# Fitting a nanobody to an Asgard thioredoxin domain protein

Target, a thioredoxin domain-containing protein from the Asgard group: MVDDINSDDLPKIIEGHKVVFVDAWATWCGPCRTLSPILEEVQEKFKDRGLKVVKIDVDQNREFSMENQITGVPSVLVYSEGKRVVFDDGSGRKMDKLVGVMPPEVYEQIADNLLAQEAA

Starting nanobody: QLQLVESGGGLVQAGGSLRLSCTASGFSVNMGWFRQGPGKEREFVASINVGSGSTYYADSVKGRFTISRDNAKNTLYLQMNSLKSEDTAVYYCAATTEITFRPYTDEEAYKYWGKGTRVTVSS

A model of the two together, with the target as the first chain:
Amino acid sequence: MVDDINSDDLPKIIEGHKVVFVDAWATWCGPCRTLSPILEEVQEKFKDRGLKVVKIDVDQNREFSMENQITGVPSVLVYSEGKRVVFDDGSGRKMDKLVGVMPPEVYEQIADNLLAQEAA
Amino acid sequence: QLQLVESGGGLVQAGGSLRLSCTASGFSVNMGWFRQGPGKEREFVASINVGSGSTYYADSVKGRFTISRDNAKNTLYLQMNSLKSEDTAVYYCAATTEITFRPYTDEEAYKYWGKGTRVTVSS
Repeated sequence: MVDDINSDDLPKIIEGHKVVFVDAWATWCGPCRTLSPILEEVQEKFKDRGLKVVKIDVDQNREFSMENQITGVPSVLVYSEGKRVVFDDGSGRKMDKLVGVMPPEVYEQIADNLLAQEAA
Repeated sequence: QLQLVESGGGLVQAGGSLRLSCTASGFSVNMGWFRQGPGKEREFVASINVGSGSTYYADSVKGRFTISRDNAKNTLYLQMNSLKSEDTAVYYCAATTEITFRPYTDEEAYKYWGKGTRVTVSS
């Protein structure tokens, strides 16, 4: 079960887990319903290795949405070892969030890669 | 610049076996094998996560090919068993050093490529 949190609680969660996925969603977002079961399955697969998935309603957490430049939902933000993860889109362009619904294996591959890294 | 050098290609009879190697000049997060047969598009064969050892295979090679890695030597292997004529292709080693949101089966997930090694399977 993916916890629906207030963004004020996010820093504690980021500090307390090796890898955190943040599902930024809204009640009016149809594709967000497709993403929810995918992320539940990913959390179950990786939670014992240190993955935590949470969701944040962007309409109930507008300062969080503005600070993170969330212009579309769903968006998944990823934190590893307390730091925001930046992604390469294959063309050299950097992205700091996953916008839209990705294939389930993408979330699994990201979790597997980040959880395989050892703390220095 | 990460450099990849393949070796081990050659001529082999159908039903035979061959092992490909790819030596990398540095560390990566994910490595894979792709192949391009005559007149065909380049296609995914197999990939391995360097840290976790998780592997993925194209359906056409599952059960016949095994991807593995020797981390101490920075060397990727592809053990190819029960070879068929349709396995004839140039095999490319590929790697990426960054986290990507592209699936590992997508060649655009990989930034570094070897020159390829040719495998010919005779009837």

The site combines the target's helical stretch from E105 to A116 with loop residues around its F87, D88 and D89. Below, target residues are labelled as such and all others are the binder's, numbered sequentially along each chain. Each step mutates the incumbent, the best design so far. All structures and changes in binding come from computation, not measurement.

## The binder's CDR3 and CDR2 loops

Step 1 is F101->A + R102->V. F101 rests against target D88, D89, M95 and L98, while R102 hydrogen-bonds to the backbone of target D89. Does the variant hold on more tightly?

Result: Seemingly yes, by prediction, and it becomes the incumbent. The backbones of A101 and V102 hydrogen-bond to target D88 and Q109 respectively. Smaller side chains may let the loop settle closer.

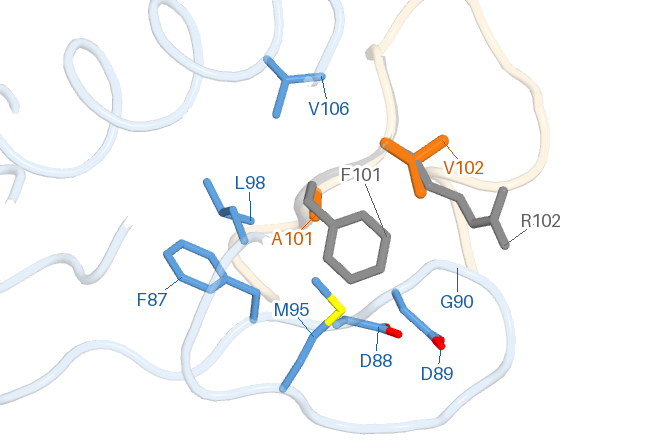
F101->A + R102->V near target D88, D89 and M95, with old side chains gray, new ones orange and target residues blue. Each close-up shows one of several predicted models, with close polar atoms joined by dashes; the discussion ignores those that don't recur across predictions.

Step 2 is N49->S + G51->D. N49 hydrogen-bonds to target N113, and G51 grazes target A116. Does the pair reduce affinity?

Result: Yes, predicted affinity falls sharply, so the incumbent stays. S49 bonds to target D112, while S52 loses that bond. D51 forms a salt bridge with target R49 but also approaches target D112, which probably repels it.

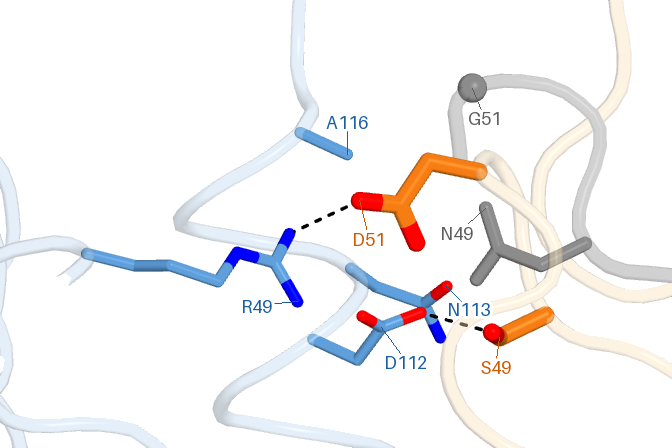
N49->S + G51->D near target R49, D112, N113 and A116.

Step 3 is E98->G + T105->Y. E98 forms a salt bridge with target K94 beside the like-charged target D88, and T105 has no lasting contact. Is the variant going to bind worse?

Result: No, it is predicted to bind better and takes over. G98 has no lasting contact, Y104 and Y105 lie against target E105, and I99 reaches target I110. The added packing may explain the gain, though neither mutation is tested alone.

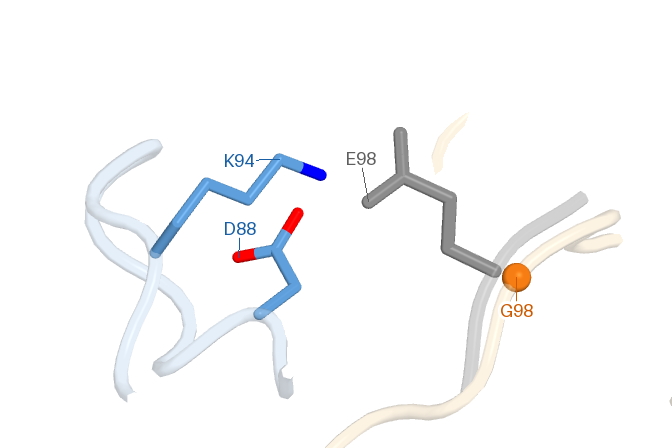
E98->G near target D88 and K94.

## Along the target helix

Step 4 is P103->I + Y105->G. P103 sits on target V106, and Y105 on target E105. Does the variant hold on more tightly?

Result: Seemingly not; its modelled grip loosens greatly, and it is dropped. No reliable pose emerges. Losing both proline's rigidity and tyrosine's bulk may unsettle the loop.

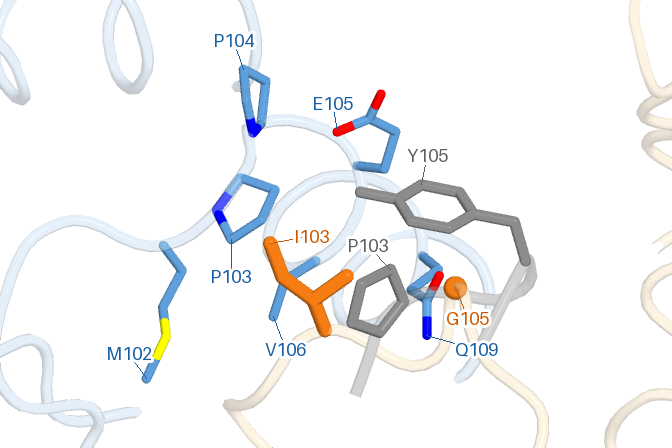
P103->I + Y105->G laid onto the incumbent's pose, near target E105 and V106.

Step 5 is P103->K + Y104->V. P103 meets target V106, while Y104 touches target E105 and bonds through its backbone to target Q109. Does the pair reduce affinity?

Result: Yes, computed affinity drops steeply, and the incumbent stands. The variant cannot be placed with confidence, but the two lost rings plausibly shape the loop against the helix.

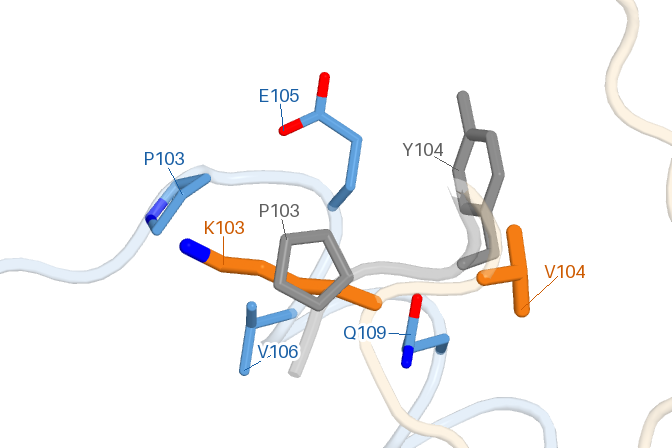
P103->K + Y104->V laid onto the incumbent's pose, near target E105, V106 and Q109.

Step 6 is N49->Y + Y105->A. N49 bonds to target N113, and Y105 leans on target E105. Is the variant going to bind worse?

Result: Yes, far worse by prediction, so it is discarded. Y49 lies against target Q109 and D112 without the old hydrogen bond, and A105 keeps no steady contact. Either loss could be responsible.

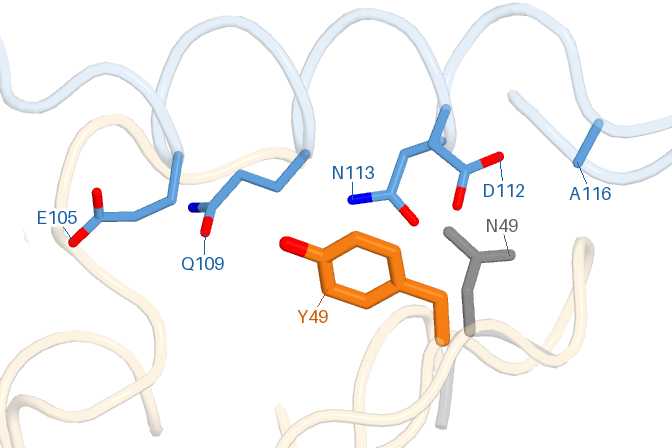
N49->Y near target Q109, D112 and N113.

## Around target D88 and D112

Step 7 is T100->S + A101->I. Both original residues hydrogen-bond to the backbone of target D88. Does the variant hold on more tightly?

Result: Seemingly not; its predicted grip loosens, and the incumbent remains. S100 bonds instead to target Q109, through its own backbone. I101 keeps its bond and adds target F87, D89, M95 and L98. That packing may crowd the loop or fail to repay the loss of threonine.

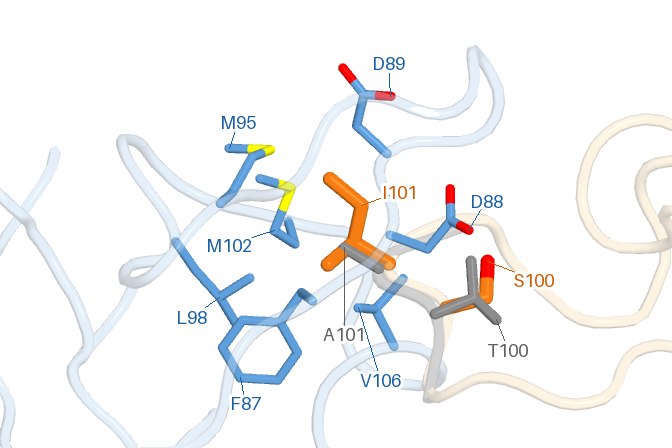
T100->S + A101->I near target F87, D88, M95 and L98.

Step 8 is S52->R + Y56->P. S52 hydrogen-bonds to target D112, which Y56 only brushes. Does the pair reduce affinity?

Result: Yes, expected affinity falls greatly, and neither mutation is kept. No dependable pose is found. Arginine may be too long for serine's place, or proline may distort the strand.

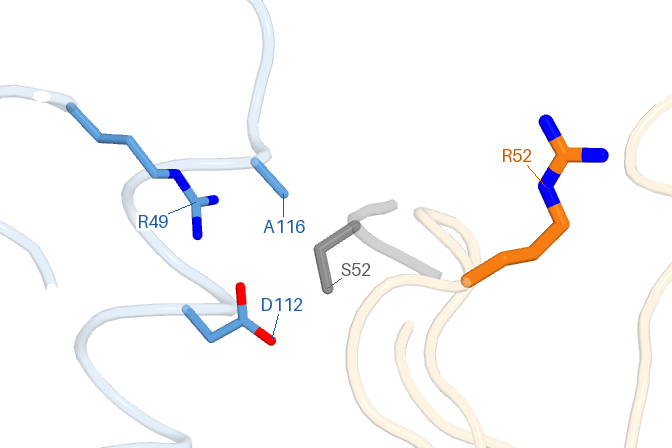
S52->R laid onto the incumbent's pose, near target R49, D112 and A116.

Step 9 is S54->Y + Y105->R. S54 bonds to target D112, and Y105 rests on target E105. Is the variant going to bind worse?

Result: Yes, it is modelled as worse and set aside. R105 forms a salt bridge with target E105, but Y104 leaves that residue and bonds to target N113. Y54 merely skims target K45 and D112. The new bonds apparently do not offset the losses.

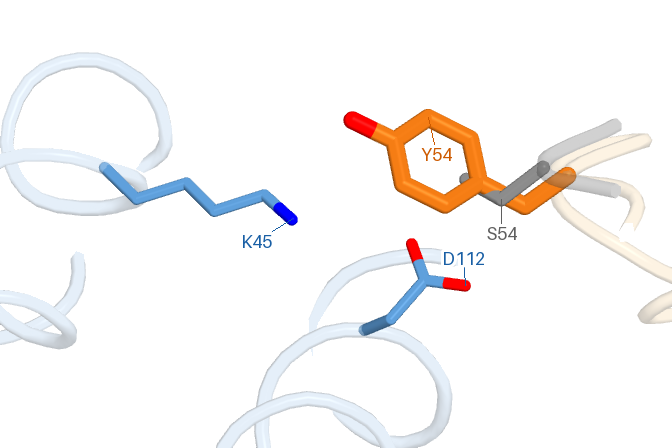
S54->Y near target K45 and D112.

Step 10 is S52->G + A101->E. S52 bonds to target D112, and A101 pairs backbone to backbone with target D88. Does the variant hold on more tightly?

Result: Seemingly not; its computed grip is far looser, and the incumbent stays. With no trustworthy pose, the cause is conjecture: glycine lacks serine's hydroxyl, and glutamate brings negative charge to an acidic target loop.

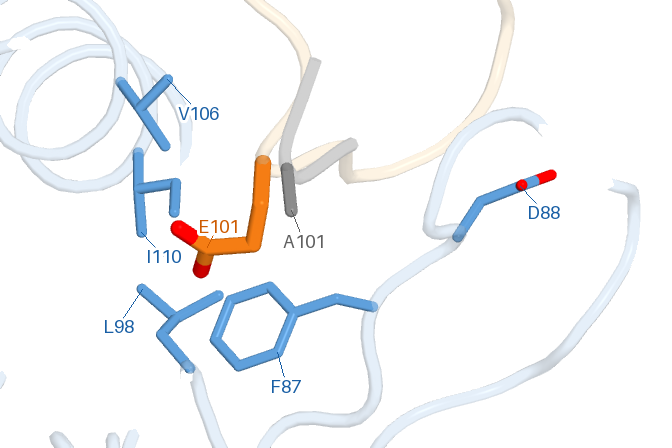
A101->E laid onto the incumbent's pose, near target F87, D88 and L98.

## The ends and flank of the helix

Step 11 is G51->R + G98->E. G51 lightly touches target A116, and G98 has no lasting contact. Does the pair reduce affinity?

Result: No, predicted affinity increases, giving a new incumbent. R51 lies along target A116 and Q117 and forms a salt bridge with target E118. E98 regains its bridge to target K94, still near target D88. Either charge pairing may contribute.

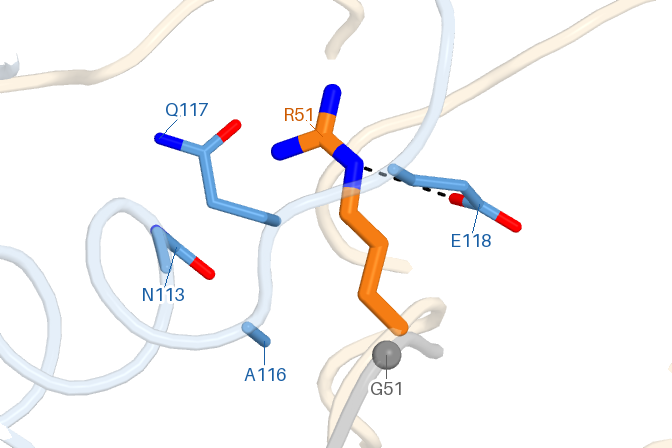
G51->R near target A116, Q117 and E118.

Step 12 is Y104->K + E108->Y. Y104 contacts target E105 and Q109, while E108 grazes target G90. Is the variant going to bind worse?

Result: Yes, worse by prediction, and it is dropped. K104 keeps the backbone bond to target Q109 but not the packing on target E105, and I99 loses target I110. Y108 still only grazes, so the missing ring at 104 is the likelier cause.

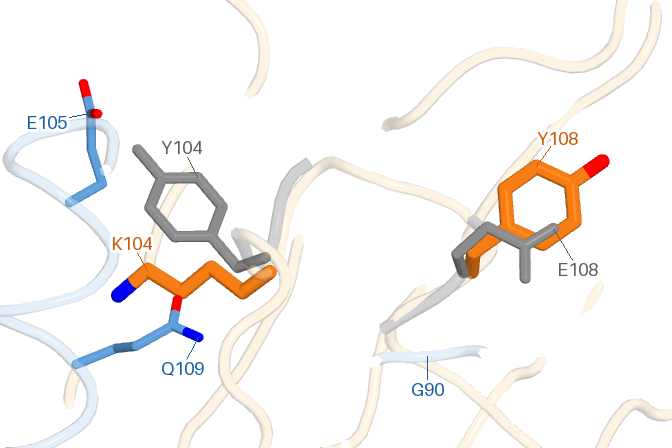
Y104->K + E108->Y near target G90, E105 and Q109.

Step 13 is S54->D + Y56->R. S54 hydrogen-bonds to target D112, which Y56 scarcely reaches. Does the variant hold on more tightly?

Result: Seemingly not; its modelled grip loosens, and the incumbent stands. R56 meets target E105 and forms a salt bridge with target E108. However, D54 sets a like charge beside target D112 in place of a hydrogen bond, which probably costs more.

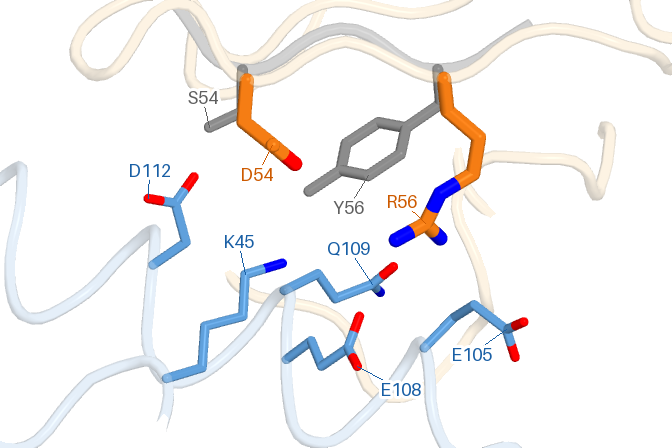
S54->D + Y56->R near target E105, E108 and D112.

## The target's acidic loop

Step 14 is V102->N + E108->R. The V102 backbone bonds to target Q109, and E108 brushes target G90. Does the pair reduce affinity?

Result: No, computed affinity increases, and both mutations are kept. N102 hydrogen-bonds to the backbone of target D89, and Y104 gains packing against target Q109. These contacts may help, as may R108's positive charge near the acidic loop, although it hardly touches target G90.

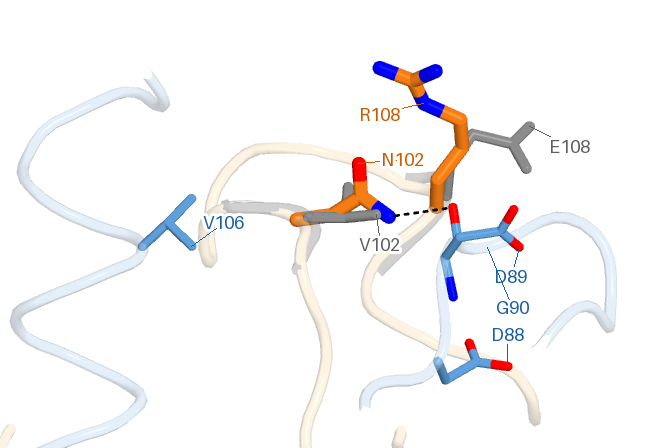
V102->N + E108->R near target D88, D89 and G90.

Step 15 is N30->D + A101->P. N30 skims target N113, and A101 shares a backbone hydrogen bond with target D88. Is the variant going to bind worse?

Result: Yes, it is predicted to bind worse, so the incumbent remains. D30 still skims target N113. P101 nestles against target F87, D88, D89 and M95, but proline has no amide hydrogen to donate. The backbone bond disappears, as does N102's bond to target D89, which likely explains the decline.

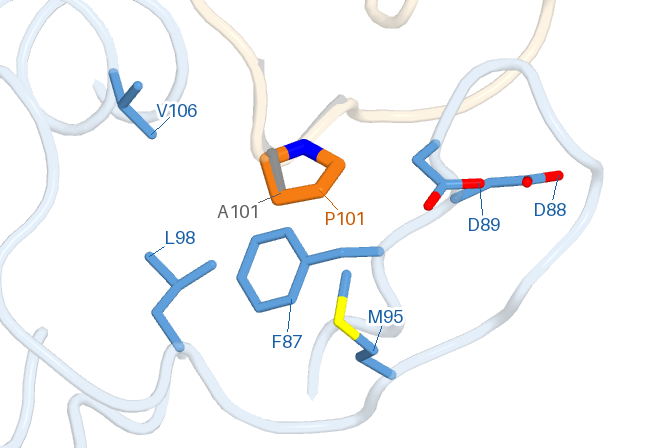
A101->P near target F87, D88, D89 and M95.

## The whole interface

The best design comes from step 14 and is predicted to bind far better than the start. Its net mutations are G51->R + F101->A + R102->N + T105->Y + E108->R.

Final nanobody: QLQLVESGGGLVQAGGSLRLSCTASGFSVNMGWFRQGPGKEREFVASINVRSGSTYYADSVKGRFTISRDNAKNTLYLQMNSLKSEDTAVYYCAATTEITANPYYDERAYKYWGKGTRVTVSS

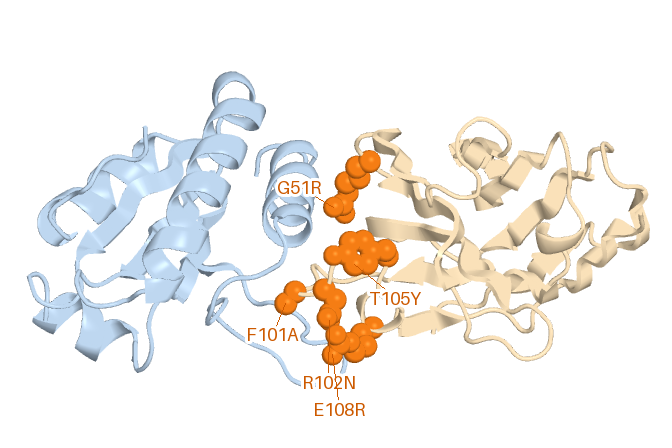
The final complex, with the target pale blue, the binder pale orange and side chains that differ from the start as orange spheres.

Because the mutations come in pairs, preferences at single positions are inferences. In CDR3, the predictions favor a hydrophobic I99, never varied here, against target F87, I110 and L114. It shares backbone bonding to target D88 with a small residue at 101, while asparagine at 102 reaches the backbone of target D89. Proline at 103 and aromatic rings at 104 and 105 cover target V106, E105 and Q109.

Around CDR2, they favor short hydrogen-bonding side chains: N49 for target N113, and S52 and S54 for target D112. Long, charged residues suit the margins, with R51 along target A116 and Q117, E98 at target K94, and K111 at target D88.

The predictions disfavor acids beside target D112, bulk or proline at 101, and removing the rings at 103 to 105. Variants that give up a hydrogen bond from S52 or S54 fare worse even when they gain a salt bridge.